A glutamine on one helix of a helix-turn-helix protein from Providencia sat in a nest of hydrogen bonds, offered by two loops of a designed antibody Fv. That protein was the target, and the Fv was the starting point for a series of mutants. All structures and binding effects here were model predictions, and experiments might tell a different story.

Target: MTLGNRVKQRRKLLGYTQYVLAKQIGLTQQAINRIESDAISRPRFILELAQVLECDPEWLLKGPLVLTKD

Starting Fv: VH: QVQLQQSGPELEKPGASVKISCKASGYTFTNYNVNWVKQSHGKSLEWIGLIRTYLGRASYNQKFRGKATLTVDKSSSTAYMDLLSLTSEDSAVYFCARIRGPSTAFAYWGSGTPVTVSS VL: DIELTQSPAIMSASPGEKVTMTCSASSSVNYIHWYQQKSGTSPKRWIYDTSNLASGVPGRFSGSGSGNSYSLTISSVEAEDDATYYCQQKHVGLMTFGSGTKVEIK

Modelled complex:
Amino acid sequence: MTLGNRVKQRRKLLGYTQYVLAKQIGLTQQAINRIESDAISRPRFILELAQVLECDPEWLLKGPLVLTKD
Amino acid sequence: QVQLQQSGPELEKPGASVKISCKASGYTFTNYNVNWVKQSHGKSLEWIGLIRTYLGRASYNQKFRGKATLTVDKSSSTAYMDLLSLTSEDSAVYFCARIRGPSTAFAYWGSGTPVTVSS
Amino acid sequence: DIELTQSPAIMSASPGEKVTMTCSASSSVNYIHWYQQKSGTSPKRWIYDTSNLASGVPGRFSGSGSGNSYSLTISSVEAEDDATYYCQQKHVGLMTFGSGTKVEIK
Repeated sequence: MTLGNRVKQRRKLLGYTQYVLAKQIGLTQQAINRIESDAISRPRFILELAQVLECDPEWLLKGPLVLTKD
Repeated sequence: QVQLQQSGPELEKPGASVKISCKASGYTFTNYNVNWVKQSHGKSLEWIGLIRTYLGRASYNQKFRGKATLTVDKSSSTAYMDLLSLTSEDSAVYFCARIRGPSTAFAYWGSGTPVTVSS
Repeated sequence: DIELTQSPAIMSASPGEKVTMTCSASSSVNYIHWYQQKSGTSPKRWIYDTSNLASGVPGRFSGSGSGNSYSLTISSVEAEDDATYYCQQKHVGLMTFGSGTKVEIK
């Protein structure tokens, strides 16, 4: 599962459209679409993106194996 | 270990203001939002809002706009909530809370700060 | 605004009984979280993303549901399950909690 897939999955879980998510971060909808399609592999705003998506930034960047233990 | 240490109980008069603190330890403070929750005696939990600690941007439940103000001090890893123009309706226990992992569920909670507004 | 209605508000059960409580949403939601709170303490994350048990939660607990209707079930209650259980959701920036179900073990 890629970073773009995790961003998309999380956005949908929270009920955001790409447009609404973009507004929360100060990006364009096109930028969100490029992130979600994996055209951008290391978003420069990963911490702000994770906070708007209300998730662990390490999970967002690296996936579920980082967070298997409480 | 992740800890959210809240300031102690407050007793205030109507019309006063109070500032509640939530000091975080055991993790990188700017990596996670701090959420605030109100629990009135005999009532359910109410979400007040959150502060995005990286840039210090708050988002509020509309019910609490004008009542609560959320801020952070990154250098001390502390989140604050100011409650303004206190009334008896503001008497409650106030919690700070944080998510863990991919879930939006609050895995870590402060011990709560009781606020009593005497009439 | 999405309201979460929990039912029943209070229930009594004897050790070994199966109990089920519900959380009904006024509009369809994608998930529900459940918290356990004992008197005088902070809530504890209990079940997250509808059906995942938090670390340390006994296997007798389960969560299920979709859309507007969610439930928490205890297959065989024990004395330590005496607590209030709250459901929670967040959708488009607004988080809400249910009013709680108080479980009294006799």

Residues are numbered sequentially along each chain. Antibody residues carry a VH or VL label, and unlabelled ones belong to the target. Each mutant was built on the best design so far, the incumbent, and compared with it.

VH Asn33His with VL Val92Trp was predicted to impair binding severely. In CDR-H1, VH Asn33 had rested against Gln51, the nested glutamine, and hydrogen-bonded to its backbone. In CDR-L3, VL Val92 had made a backbone hydrogen bond with Leu14 and touched Gly15 and Tyr16. The mutant could not be placed reliably on the target, so crowding by either larger side chain remained a guess.

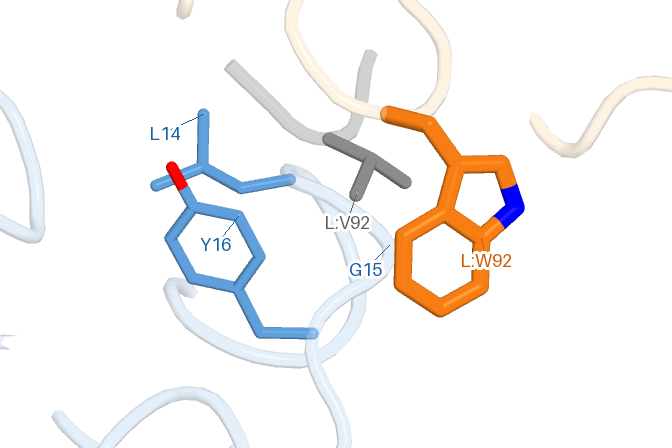
VL Val92Trp near Leu14, Gly15 and Tyr16, with the old side chain gray, the new one orange and target residues blue. Each close-up shows one of several predicted models, with close polar atoms joined by dashes; some don't hold up in repeat predictions, and the text doesn't count them.

VH Thr30Glu with VH Gly101Arg left predicted binding about the same. VH position 30 kept its backbone hydrogen bond to Gln51. In CDR-H3, where glycine had only grazed the target, arginine lay along Glu54, Cys55 and Asp56 and formed a salt bridge with the last. However, VH Tyr32 lost its hold on Asp56, perhaps cancelling the gain.

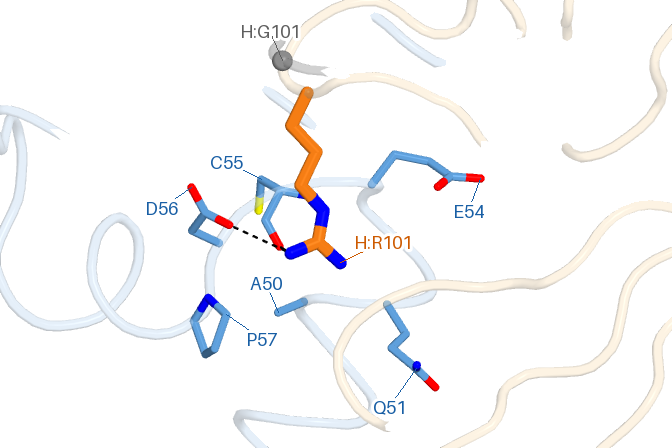
VH Gly101Arg near Glu54, Cys55 and Asp56, with the old binder overlaid on the new pose.

VL Val92Tyr outperformed the starting design in silico and became the incumbent. The backbone hydrogen bond moved from Leu14 to Leu13, and the packing shifted from Gly15 and Tyr16 to Leu14 and Gly15. Elsewhere, VH Leu50 replaced VL Lys90 in packing against Glu54, and VH Ile99 reached Asp56. A broad ring against the end of this helix may have seated the whole Fv better.

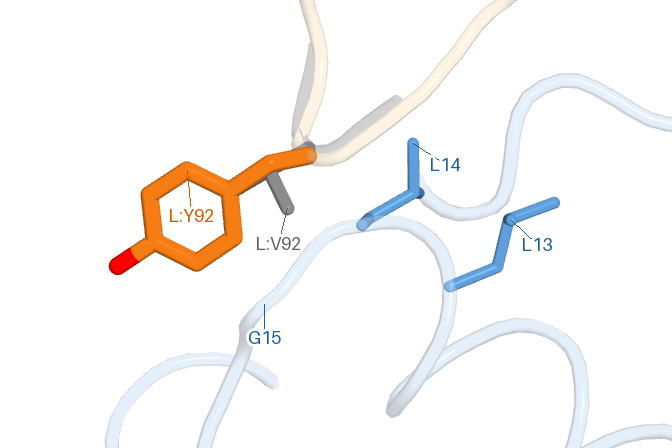
VL Val92Tyr near Leu13, Leu14 and Gly15, with the old binder overlaid on the new pose.

VL Tyr92Asn was less likely to bind, by the model. Asparagine made a backbone hydrogen bond with Leu14 but gave up the ring's packing, and the new VH contacts with Glu54 and Asp56 vanished. This patch apparently wanted nonpolar surface, which a small amide could not supply.

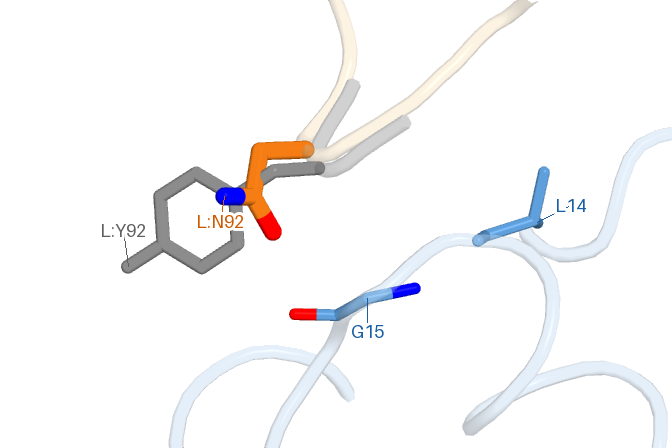
VL Tyr92Asn near Leu14 and Gly15, with the old binder overlaid on the new pose.

VH Leu55Met with VL Tyr31Leu was predicted to boost binding, and both were carried forward. In CDR-H2, leucine had hardly reached the target, whereas the longer, flexible methionine lay against Glu48 and Val52 while its backbone hydrogen-bonded to Gln51. In CDR-L1, a faint contact with Leu13 disappeared. Methionine looked the likelier contributor, but neither substitution was tested alone.

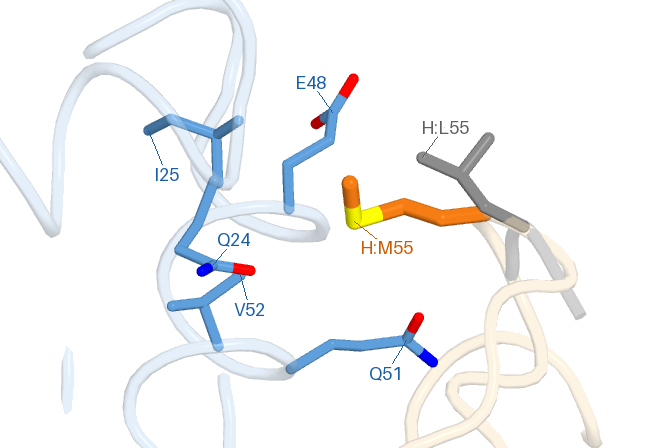
VH Leu55Met beside Glu48, Gln51 and Val52.

VH Tyr54Asn was expected to hurt. Its backbone still bonded to Gln51, but the ring's packing against Leu47 and Glu48 was gone, as was the bond from neighboring VH Met55 to Gln51. The tyrosine probably both covered the helix surface and steadied CDR-H2.

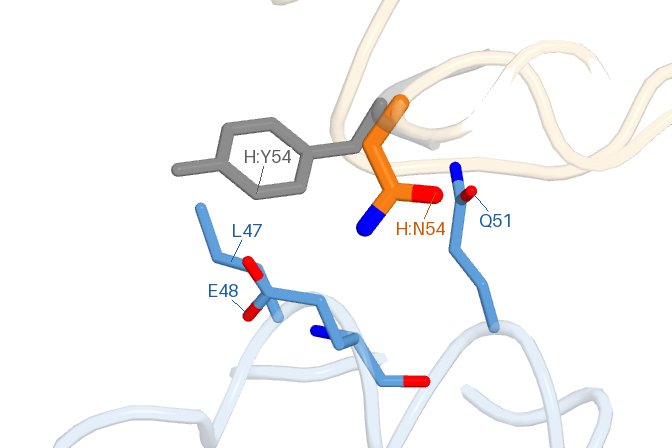
VH Tyr54Asn beside Leu47, Glu48 and Gln51.

VH Gly101Ile with VL Ser55Thr ran level with the incumbent in silico and was set aside. Isoleucine exchanged glycine's backbone hydrogen bonds to Asp56 for packing against Cys55, Asp56 and Trp59. In CDR-L2, threonine lost serine's contacts with Asp70. Extra bulk at VH position 101 again seemed to trade one interaction for another.

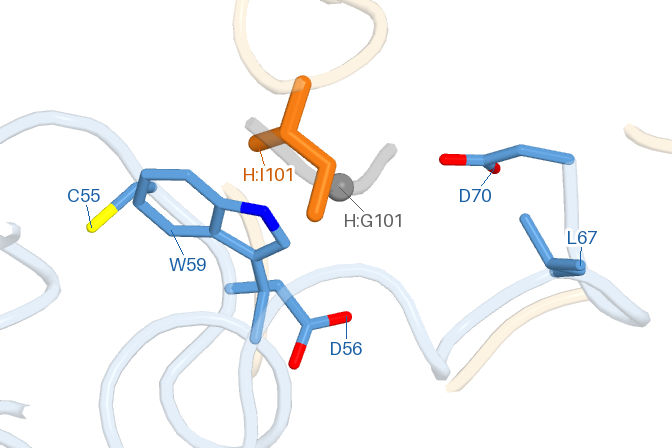
VH Gly101Ile among Cys55, Asp56, Trp59 and Leu67.

VL Tyr48Arg with VL Ser55Ala was expected neither to help nor to hurt. The framework tyrosine had made no lasting contact, and arginine there formed a salt bridge with Asp70. Alanine, meanwhile, gave up serine's hydrogen bond and most of its contact with that same residue, so the effects may have offset each other.

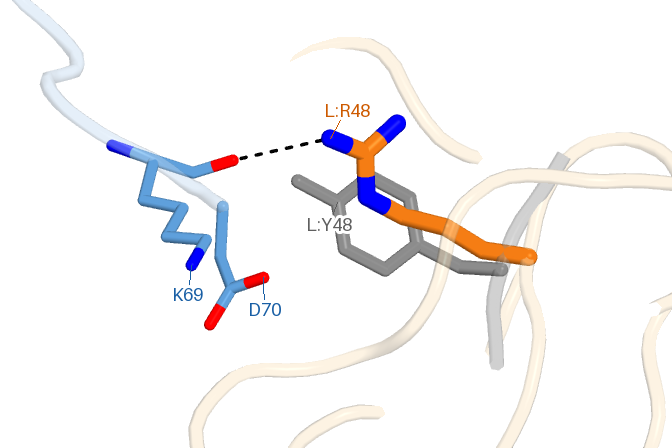
VL Tyr48Arg near Lys69 and Asp70.

VL Tyr48Ile made no appreciable difference to predicted binding. Neither side chain engaged the target steadily, which suggested that this framework position had little say in the interface.

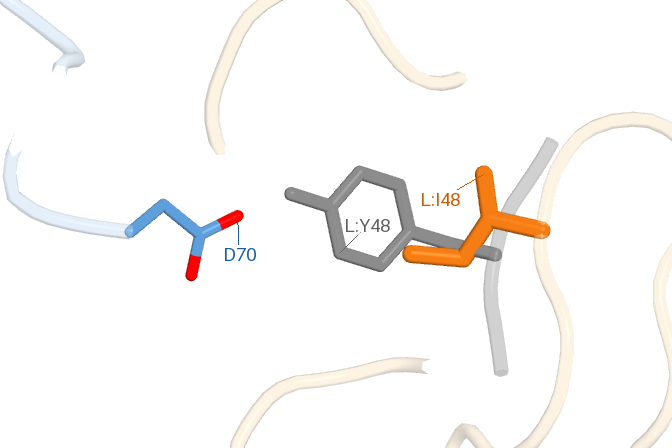
VL Tyr48Ile shown with Asp70.

VH Asn31Met with VH Ser103Tyr was about as likely to bind as the incumbent, by the model. Methionine kept asparagine's contact with Pro57 and added Leu47, while tyrosine found no steady partner where serine had brushed Arg10. Polar contacts came and went elsewhere without net benefit, and the incumbent stayed.

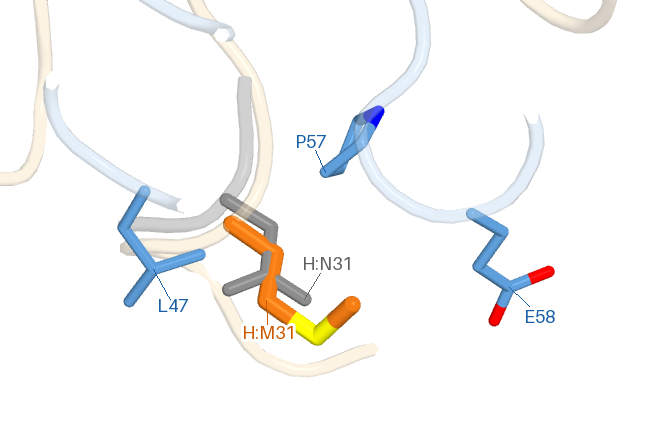
VH Asn31Met beside Leu47, Pro57 and Glu58.

VH Tyr32His with VH Arg100Ala was predicted to diminish binding. Histidine still touched Asp56 but lacked tyrosine's hydrogen bond to it and its packing against Pro57. Alanine lost arginine's salt bridge with Asp70 and its bond to the Lys69 backbone. Both substitutions removed polar interactions with acidic target residues, and either could have accounted for the decline.

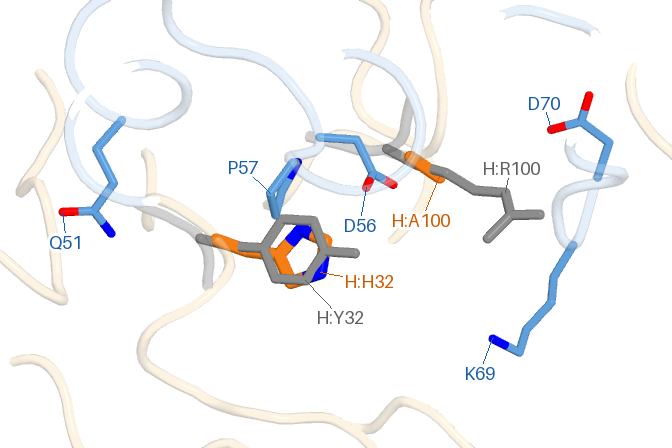
VH Tyr32His and VH Arg100Ala with Asp56, Pro57, Lys69 and Asp70.

VH Asn33His with VH Ile99Val underperformed badly in silico. The original residues had held Gln51 and the Cys55–Asp56 stretch, respectively, but the mutant gave no trustworthy pose to compare. Both mutants containing VH His33 had now fared this way. That cast suspicion on a ring too bulky for asparagine's place beside Gln51, although the histidine was never tested alone.

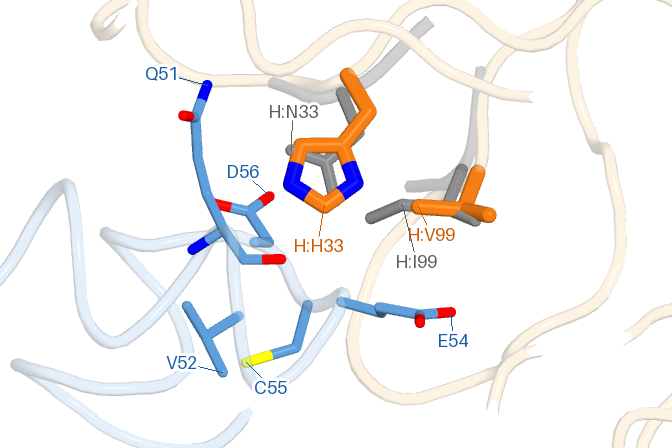
VH Asn33His and VH Ile99Val with Gln51, Cys55 and Asp56.

VH Tyr32Arg with VL Ser55Asn was predicted to impair binding. Arginine formed salt bridges with Asp56 and Asp70 but abandoned Pro57, and asparagine let go of Asp70. VH Ile99 and VH Gly101 also lost contacts with Asp56. Matching charges may have been a poor substitute for the close fit around the tyrosine, though the VL change could have contributed.

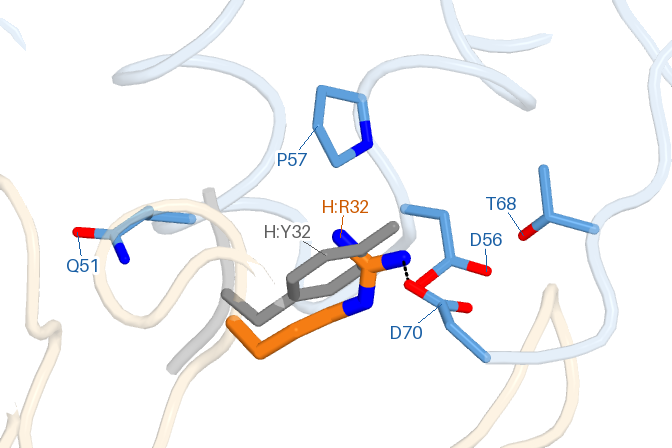
VH Tyr32Arg near Asp56, Pro57 and Asp70.

VH Asn31Phe with VH Pro102Ala left predicted binding essentially unchanged and was not kept. Like methionine before it, phenylalanine added Leu47 to the contact with Pro57. Alanine preserved proline's backbone hydrogen bond to Arg10 and its packing against Trp59, so those contacts did not appear to need the proline ring.

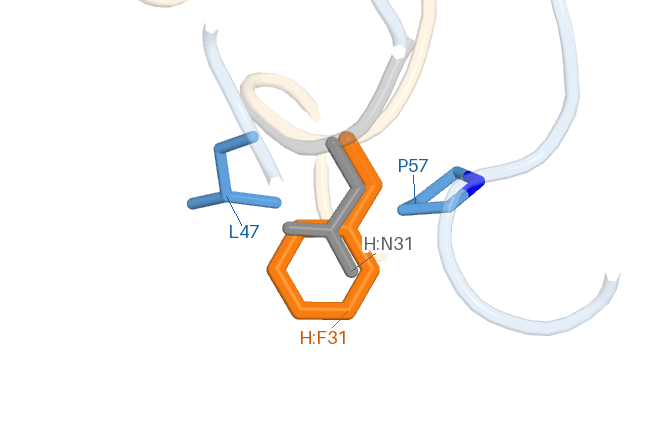
VH Asn31Phe beside Leu47 and Pro57.

VH Arg52Lys was predicted to improve binding and became the incumbent. Lysine lay against Gln51 and Val52 as arginine had, keeping the positive charge in CDR-H2 with a smaller tip. Farther away, VH Arg100 switched its hydrogen bond from Lys69 to Thr68, while contacts with Asp56 and Leu14 were lost. These shifts did not clearly explain the gain.

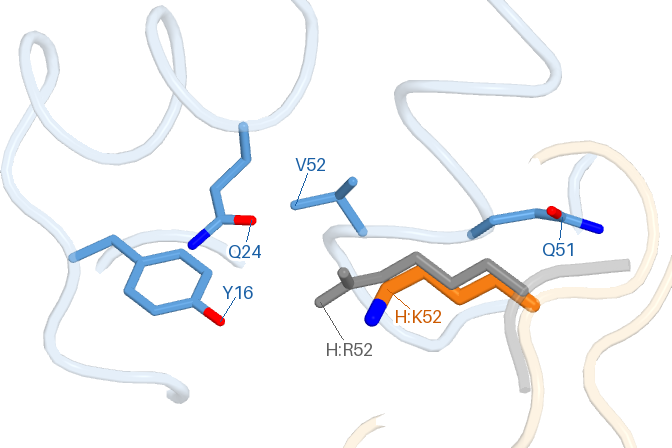
VH Arg52Lys with Tyr16, Gln24, Gln51 and Val52.

VH Thr104Pro with VL Leu31Gln was more likely to bind, by the model, and both were kept. Threonine had only skimmed Arg10 and Leu13, and neither the leucine nor the new residues touched the target steadily. VL Arg45 and VL Ser55 even lost contacts with Asp70. Proline may have stiffened CDR-H3, and glutamine may have suited an exposed spot, but the contacts offered no explanation.

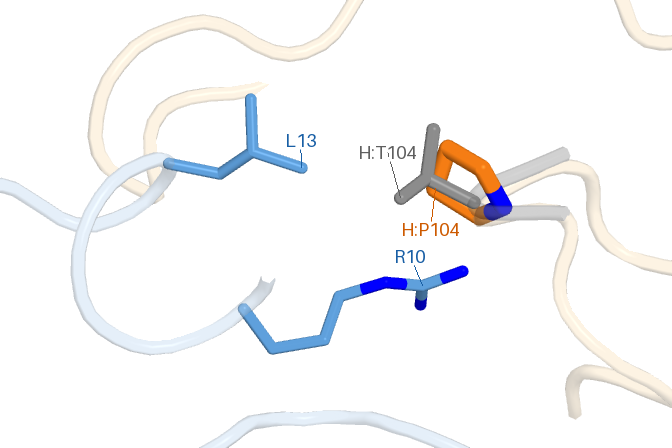
VH Thr104Pro near Arg10 and Leu13.

That mutant was the best design overall and, by the model, far more likely to bind than the start. It differed from the starting Fv by VH Arg52Lys, VH Leu55Met, VH Thr104Pro, VL Tyr31Gln and VL Val92Tyr.

Final Fv: VH: QVQLQQSGPELEKPGASVKISCKASGYTFTNYNVNWVKQSHGKSLEWIGLIKTYMGRASYNQKFRGKATLTVDKSSSTAYMDLLSLTSEDSAVYFCARIRGPSPAFAYWGSGTPVTVSS VL: DIELTQSPAIMSASPGEKVTMTCSASSSVNQIHWYQQKSGTSPKRWIYDTSNLASGVPGRFSGSGSGNSYSLTISSVEAEDDATYYCQQKHYGLMTFGSGTKVEIK

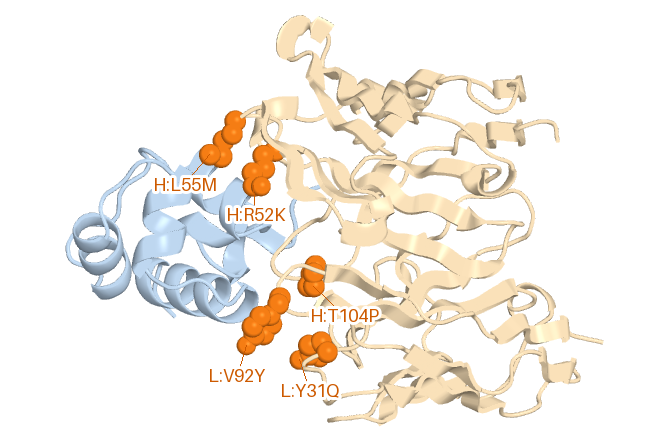
The final complex, with the target pale blue, the binder pale orange and side chains that differ from the start as orange spheres.

For this target, the predictions favored a binder that surrounded Gln51 with hydrogen bonds from VH Thr30, VH Asn33 and VH positions 53 to 55. Along that helix they preferred an aromatic ring at VH 54, lysine over arginine at VH 52 and probably a flexible nonpolar side chain at VH 55. Tyrosine at VL 92 suited Leu14 and Gly15, while VH Tyr32 and VH Arg100 were best kept as partners for Asp56 and the target's tail. Proline at VH 104 and glutamine at VL 31 were favored as a pair.

The changes to avoid, by the same predictions, were a small amide in place of tyrosine at VH 54 or VL 92 and, most likely, histidine at VH 33. Mutants that added bulk at VH 31 or VH 101, or new arginines facing Asp56 and Asp70, brought no net predicted gain.